Researcher: The target is the core domain of the bacterial adaptor protein ClpS: MLAQAAAPPPGQLAPEEVVDVGTGGGEGSKVFLFNCECHSFEEVISQLLKAVPGMIRPLAEKLAWRVHTQGLAEVFRGSASECDRVAKVLGETGLIVQVL

The starting nanobody, numbered sequentially like the target, is: QVQLQESGGGLVQPGGSLRLSCAASGLTFDDYIFGWFRQAPGKEREFVAMISVSFGGTDYADSVKGRFTISRDNGKNTVYLQMDSLKPEDTAVYYCAAKDKSRPGSFRVEGFGSWGQGTQVTVSS

Co-folded model of the target and the binder:
């Protein structure tokens, strides 16, 4: 399931598309948080504050509210390695997280 | 121990307005999400609106968006539902409900742990 986003739609992808991997500073990845009934509103806020660099409580509350009312929210954008770190911390309590 | 008391229901003509109140006691107001739900005869209880009273975020059922406004007065531990442009289809018993922000669970009917006894709203030509 995790790798289906890597396939190029037209099938005419050039072989060297991955040249920028690992240099940092790229913002090709996003972290999405999905609704689950297994966690409280306060638990989501607390984990966002812990996981996302520069997160502040007013934004964490807005994102948690968006997750609960819309089913999902983008909570971070950055390099693949940054997103993996954020997703790992978000997932420590069992939150449903995807890096795209 | 948590008690919710609705008021403000009544009979109103189509196009009219009513303001419902929900007074809460036995709780720390800012720790809760409050919702309004309604139930017409023979139908299931359905979501109308909800608010996080500490944050102020709101959400509405599509059928009431633009006509109903949920709000709060934290000094009075009270949540309101302003209902404008009322239609006969809004006729129902309206219930206030509260959900503890620290407890897991749905933001649907099943996840609200505290309920008022309801107030009747009748929209009749």
């Amino acid at each position: 399931m995790l790798a289906q986003a890597a396939a190029p739609p037209p099938g005419q992808l050039a072989p060297e598309e991955v040249v920028d991997v690992g240099t940092g500073g790229g913002e090709g990845s996003k972290v999405f948080l999905f609704n689950c009934e297994c966690h409280s509103f306060e638990e989501v806020i607390s984990q966002l504050l812990k996981a996302v660099p520069g997160m502040i409580r007013p934004l964490a509350e807005k994102l948690a509210w968006r997750v609960h009312t819309q089913g999902l929210a983008e909570v971070f954008r950055g390099s693949a390695s940054e997103c993996d770190r954020v997703a790992k911390v978000l997932g420590e309590t069992g939150l449903i997280v995807q890096v795209l | 121990q948590v008690q919710l008391q609705e008021s403000g229901g009544g009979l109103v003509q189509p196009g009219g307005s009513l303001r419902l109140s929900c007074a809460a006691s036995g709780l720390t107001f800012d720790d809760y999400i409050f919702g309004w739900f309604r139930q017409a005869p023979g139908k299931e209880r359905e979501f109308v609106a909800m608010i996080s009273v500490s944050f102020g975020g709101t959400d509405y059922a599509d059928s009431v968006k633009g006509r109903f406004t949920i709000s709060r007065d934290n000094g009075k531990n009270t949540v309101y539902l302003q209902m404008d442009s009322l239609k006969p289809e809004d006729t129902a018993v309206y219930y206030c409900a509260a959900k503890d922000k620290s407890r897991p669970g749905s933001f649907r009917v099943e996840g609200f742990g505290s309920w008022g006894q309801g107030t009747q709203v009748t929209v009749s030509s």

How does it sit?

Modeller: All structures and outcomes here are computed predictions, with no binding measured. The nanobody's I33 and F107 lie against target F41 and W65, and F107 also reaches target H68. From CDR2, M50, S52 and F55 gather around that tryptophan, T58 makes a backbone hydrogen bond to it, and D59 meets target T69. CDR3 follows the target from E37 to E42, pairing backbone with backbone through its own K101 and G105.

Researcher: What does K101S do?

Modeller: It is predicted to be neutral, so the starting design stays. Serine keeps the backbone hydrogen bonds to target F41 and E42 and still rests against F41. Lysine's packing against E42 goes, while binder S102 takes over a backbone hydrogen bond to target S40. This suggests that position 101 works mainly through its backbone.

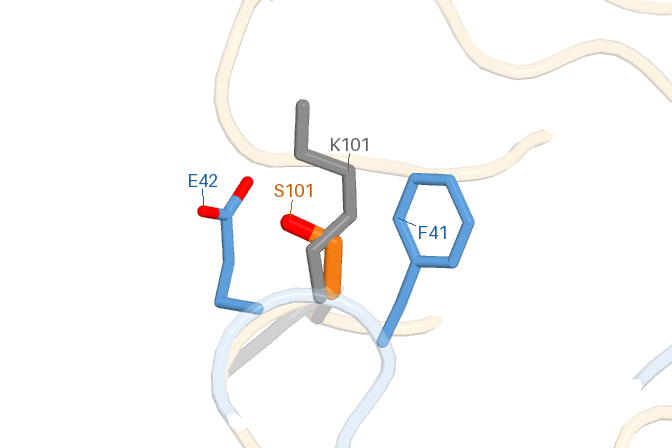
K101S beside target F41 and E42, with the old side chain gray, the new one orange and target residues blue. Each close-up shows one of several predicted models, with close polar atoms joined by dashes; a bond that most other predictions lack is treated as absent in the text.

Researcher: And I51V+D59G?

Modeller: That pair is predicted to be strongly deleterious. I51 only grazes target W65, whereas D59 sits against target T69, and the mutant has no reliable placement. Glycine removes a contacting side chain and may loosen CDR2, but its effect cannot be separated from the valine's.

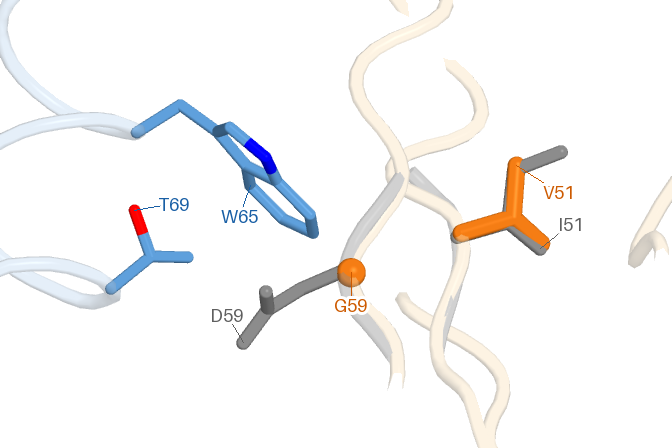
I51V+D59G laid onto the earlier design's pose, with target W65 and T69.

Researcher: How does V53P+P104A fare?

Modeller: It is predicted to be beneficial and becomes the best design so far. V53 has no lasting contact with the target, but proline there meets target F41. Proline rings sit well against aromatic ones, and this one may also steady CDR2. Alanine at 104 keeps the old proline's contacts with target C38 and H39. The added contact is a plausible cause, though this mutant alone cannot apportion the gain.

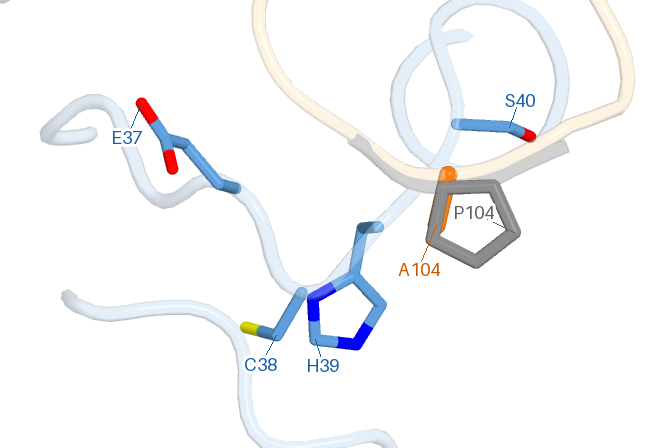
P104A beside target E37, C38, H39 and S40.

Researcher: What about adding S54P to that?

Modeller: The prediction is strongly deleterious. S54 only brushes target E61, yet with proline the nanobody has no dependable pose. So faint a contact hardly explains the loss. Proline removes a backbone NH and restricts the chain, which may distort this turn.

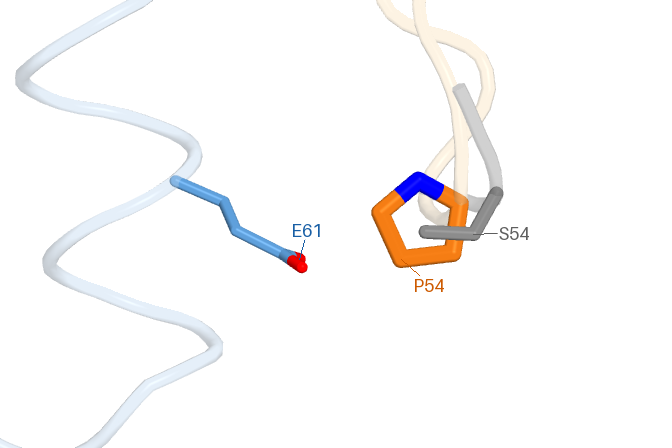
S54P overlaid on the earlier design's pose, near target E61.

Researcher: What happens with I33W+S52M?

Modeller: Together they are predicted to be highly deleterious. I33 fits against target F41 and W65, and S52 against W65; after the change, no convincing complex emerges. Both replacements are bulkier, so crowding around the target's tryptophan is a reasonable guess, even though hydrophobic side chains generally suit aromatic surfaces.

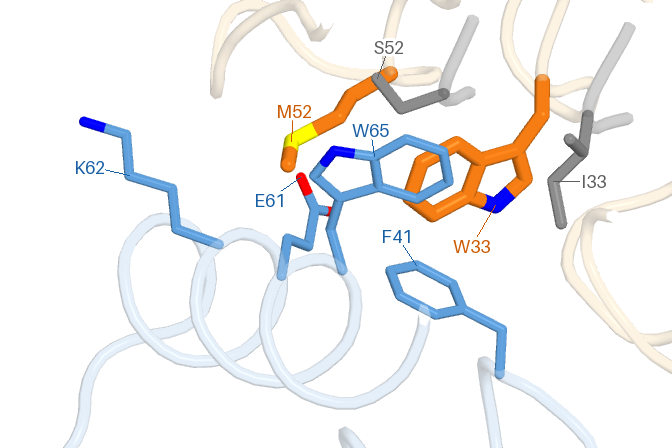
I33W+S52M with target F41, E61, K62 and W65.

Researcher: And F55Y+K101V+A104N?

Modeller: This mutant is predicted to be strongly deleterious and cannot be placed with confidence. In the best design so far, F55 lies along target E61, K62 and W65, K101 forms a salt bridge with target E42, and A104 touches target C38 and H39. The mutations add polar groups at two packing sites and swap the charge for a branched side chain. Any of these could be responsible.

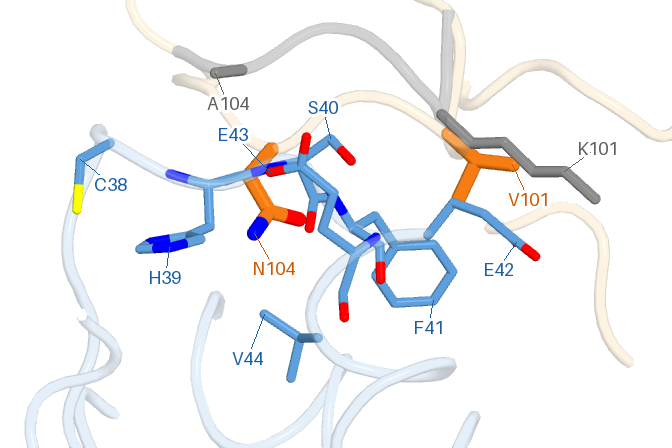
K101V and A104N laid onto the earlier design's pose, along target C38 to V44.

Researcher: What comes of I33F+S54K+F55E?

Modeller: A severely deleterious effect is predicted, with no trustworthy pose. Lysine at 54 could in principle pair with target E61, which serine skims. However, glutamate at 55 replaces a packing ring with a negative charge beside that same acidic residue, and phenylalanine may not fit isoleucine's place against target F41 and W65.

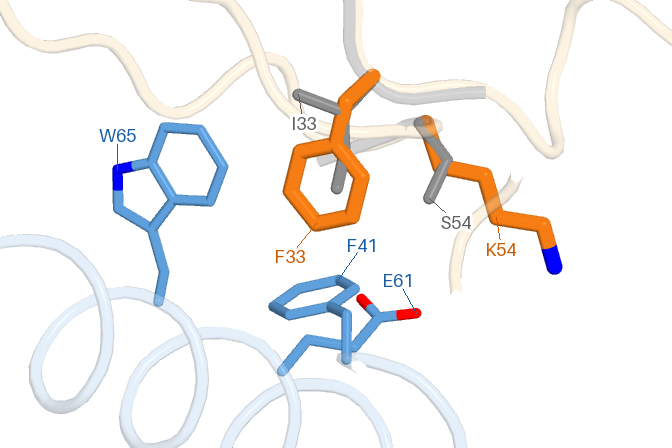
I33F and S54K superposed on the earlier design's pose, with target F41, E61 and W65.

Researcher: How about S52I+S54Y+G105R?

Modeller: It is predicted to be strongly deleterious too. Beforehand, S52 rests on target W65, S54 lightly touches target E61, and G105 bonds to the backbone of target E37. All three become much larger, and the nanobody's placement becomes uncertain. Glycine may allow a close backbone approach that arginine obstructs, although the CDR2 changes could matter as much.

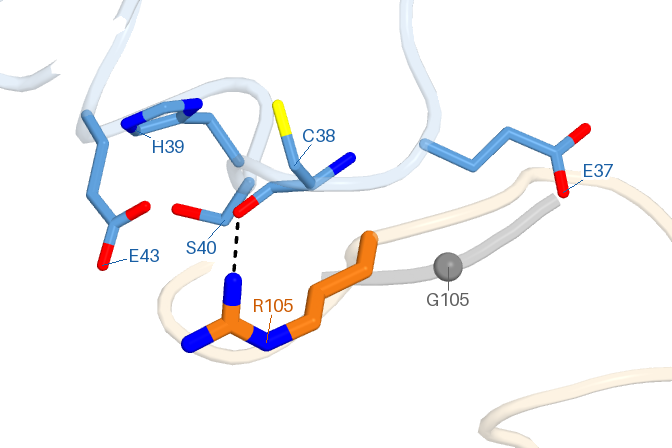
G105R beside target E37 to S40 and E43.

Researcher: What does D59L+S102G+R103K give?

Modeller: It is predicted to be deleterious, and the nanobody docks differently. D59 contacts target T69, whereas L59 lies among target F32, F34, L72 and L100. Binder positions 102 and 103 lose their faint contacts around target S40. Leucine may favor a competing hydrophobic patch, or glycine may loosen CDR3. Either way, new hydrophobic contacts need not improve a design.

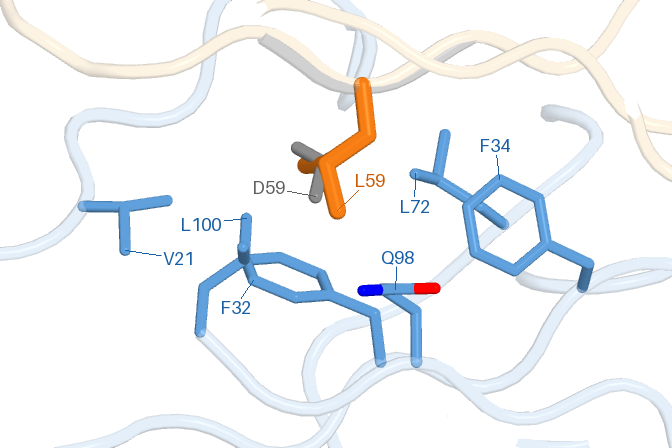
D59L with the old binder laid onto the new pose, among target F32, F34, L72 and L100.

Researcher: And I33F+F55R+S102H?

Modeller: These are predicted to be highly deleterious, leaving no reliable interface to inspect. S102 has only glancing contact with target S40 and E42, while I33 and F55 both press on target W65. Disturbed packing there seems the likelier cause, with extra bulk at 33 and a flexible, charged side chain at 55.

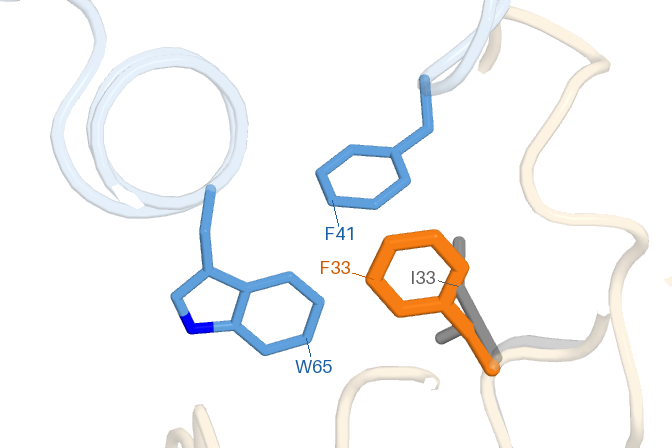
I33F overlaid on the earlier design's pose, against target F41 and W65.

Researcher: What is the effect of S52E+G57P?

Modeller: Strongly deleterious, according to the prediction, with no settled pose. Binder S52 sits against target W65, and binder G57 just reaches it. Glutamate brings bulk and a negative charge near target E61, while proline forbids many backbone shapes open to glycine. Either could upset CDR2.

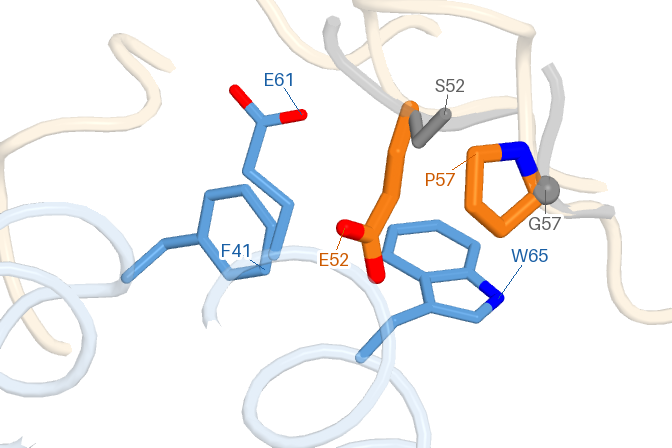
S52E+G57P laid onto the earlier design's pose, with target F41, E61 and W65.

Researcher: And S52Q+D59E?

Modeller: This pair is also predicted to be strongly deleterious. The original residues contact target W65 and T69, respectively, and the mutant has no credible placement. Glutamine is uncharged, so size is what the replacements at 52 share. That hints at limited room, though each comes with other mutations.

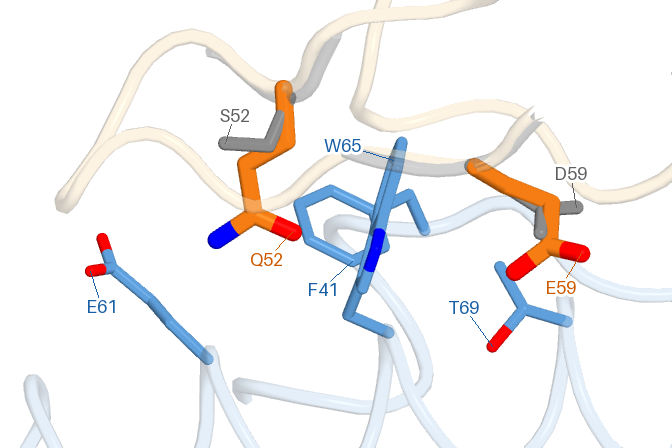
S52Q+D59E superposed on the earlier design's pose, with target F41, E61, W65 and T69.

Researcher: How does I33V+S106R+F107Y turn out?

Modeller: The predicted effect is severely deleterious, and the pose is unresolved. I33 and F107 ordinarily share target F41 and W65, while S106 grazes target E37. Valine removes a carbon from that cluster and tyrosine adds a hydroxyl, perhaps spoiling a close fit. Any attraction between the arginine and target E37 is not enough to rescue the mutant.

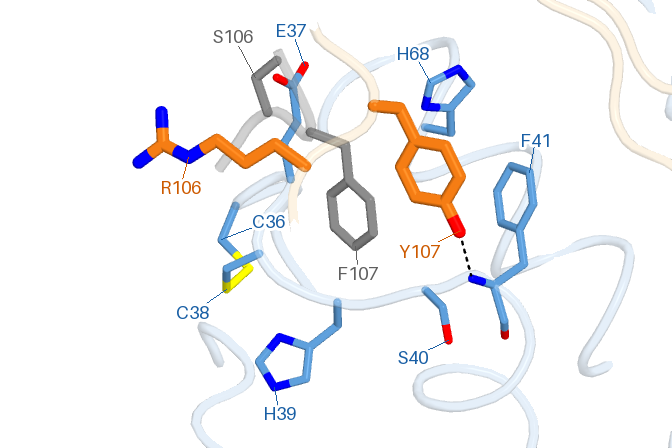
S106R and F107Y with target C36 to F41 and H68.

Researcher: What about F55R+F107P?

Modeller: It is predicted to be deleterious, with the nanobody in another orientation. Position 55 leaves target E61, K62 and W65; the arginine instead hydrogen bonds to the target backbone at H68 and lies along T69, Q70 and G71. Proline at 107 makes no consistent contact, where phenylalanine meets target F41, W65 and H68. Losing both rings probably removes much of what holds the original arrangement.

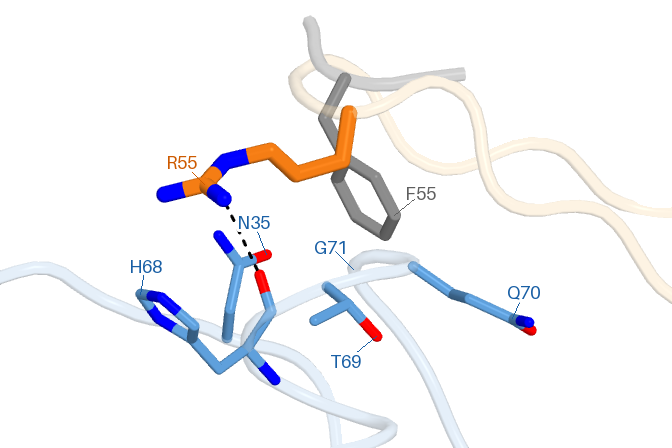
F55R with the old binder laid onto the new pose, near target H68, T69, Q70 and G71.

Researcher: What does A104P do?

Modeller: This reversion is predicted to be beneficial and is carried forward. Both residues contact target C38 and H39, so the contacts do not explain the gain; proline may hold CDR3 in a suitable shape. The best design so far now differs from the start only by V53P, which credits that mutation with the earlier improvement.

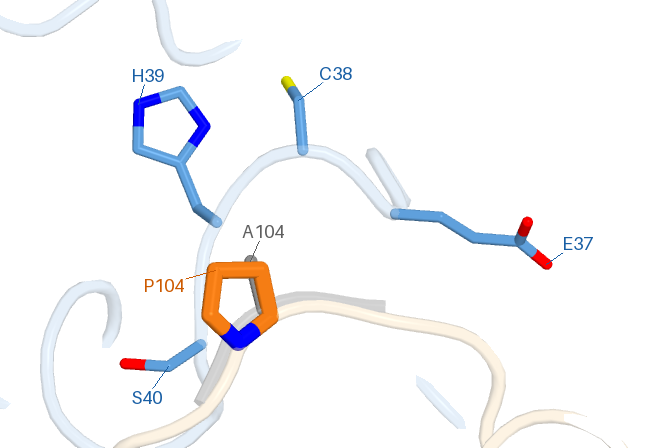
A104P beside target E37, C38, H39 and S40.

Researcher: And F34M+K101S+R103I?

Modeller: The combination is predicted to be beneficial, making it the best design so far. Binder position 34 has no stable target contact before or after, and 103 still only brushes target S40. Serine at 101 keeps the backbone bonds to target F41 and E42. It gives up the salt bridge to E42 but also removes a positive charge close to target R57. Elsewhere, binder S52 and S54 gain hydrogen bonds to target E61, and P104 gains contact with target S40. These may explain the improvement, but no single mutation earns the credit, and K101S alone is neutral in the starting design.

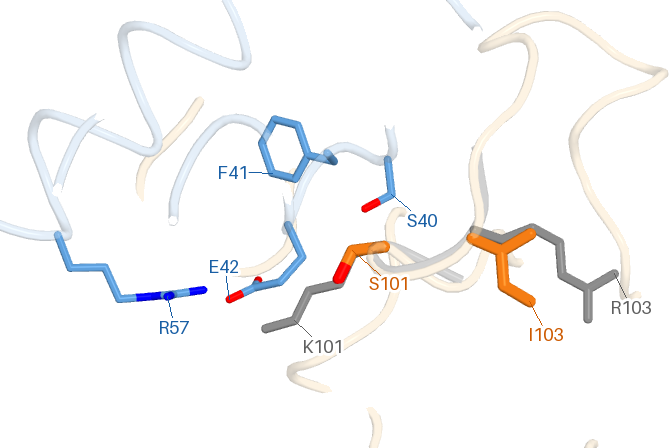
K101S and R103I with target S40, F41, E42 and R57.

Researcher: What happens with F107L?

Modeller: It is predicted to be deleterious, and the nanobody shifts. Phenylalanine nestles against target F41, W65 and H68, whereas leucine ends up by target F32, Q98 and L100, with a backbone hydrogen bond to target V99. Since this is a single mutation, it suggests that hydrophobicity alone is insufficient and that the site prefers a flat ring.

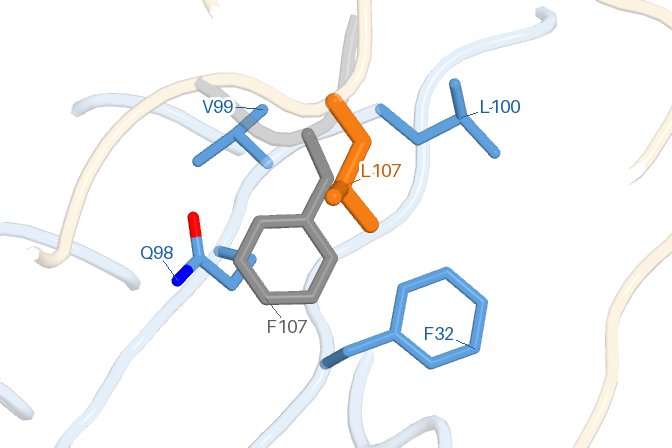
F107L with the old binder laid onto the new pose, beside target F32, Q98, V99 and L100.

Researcher: Which design is best overall?

Modeller: The one carrying F34M+V53P+K101S+R103I. Together these are predicted to be strongly beneficial relative to the start, although the modelled interface is only moderately confident. Its sequence is: QVQLQESGGGLVQPGGSLRLSCAASGLTFDDYIMGWFRQAPGKEREFVAMISPSFGGTDYADSVKGRFTISRDNGKNTVYLQMDSLKPEDTAVYYCAAKDSSIPGSFRVEGFGSWGQGTQVTVSS

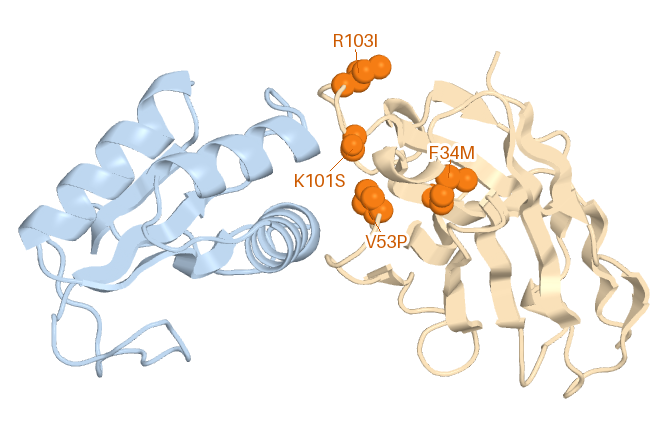
The whole final complex, with the target pale blue, the binder pale orange and side chains that differ from the start as orange spheres.

Researcher: What does this target want from a binder?

Modeller: The predictions favor a close, largely nonpolar fit around target F41 and W65, supplied by the binder's I33, M50, P53 and F107. The evidence is most direct for proline at 53 and phenylalanine at 107. In CDR2 they favor a small serine at 52 and phenylalanine at 55 against target P58, E61 and K62. Binder S52 and the backbone of 54 to 56 hydrogen bond to target E61, while D59 rests on target T69. In CDR3 they favor backbone pairing through 101 and G105, with serine sufficient at 101 and proline preferred to alanine at 104.

They argue against proline at 54 and leucine at 107. Less certainly, because the mutations come in groups, they also disfavor enlarging 52, resizing 33, putting a charge at 55, and replacing D59 or the glycines at 57 and 105.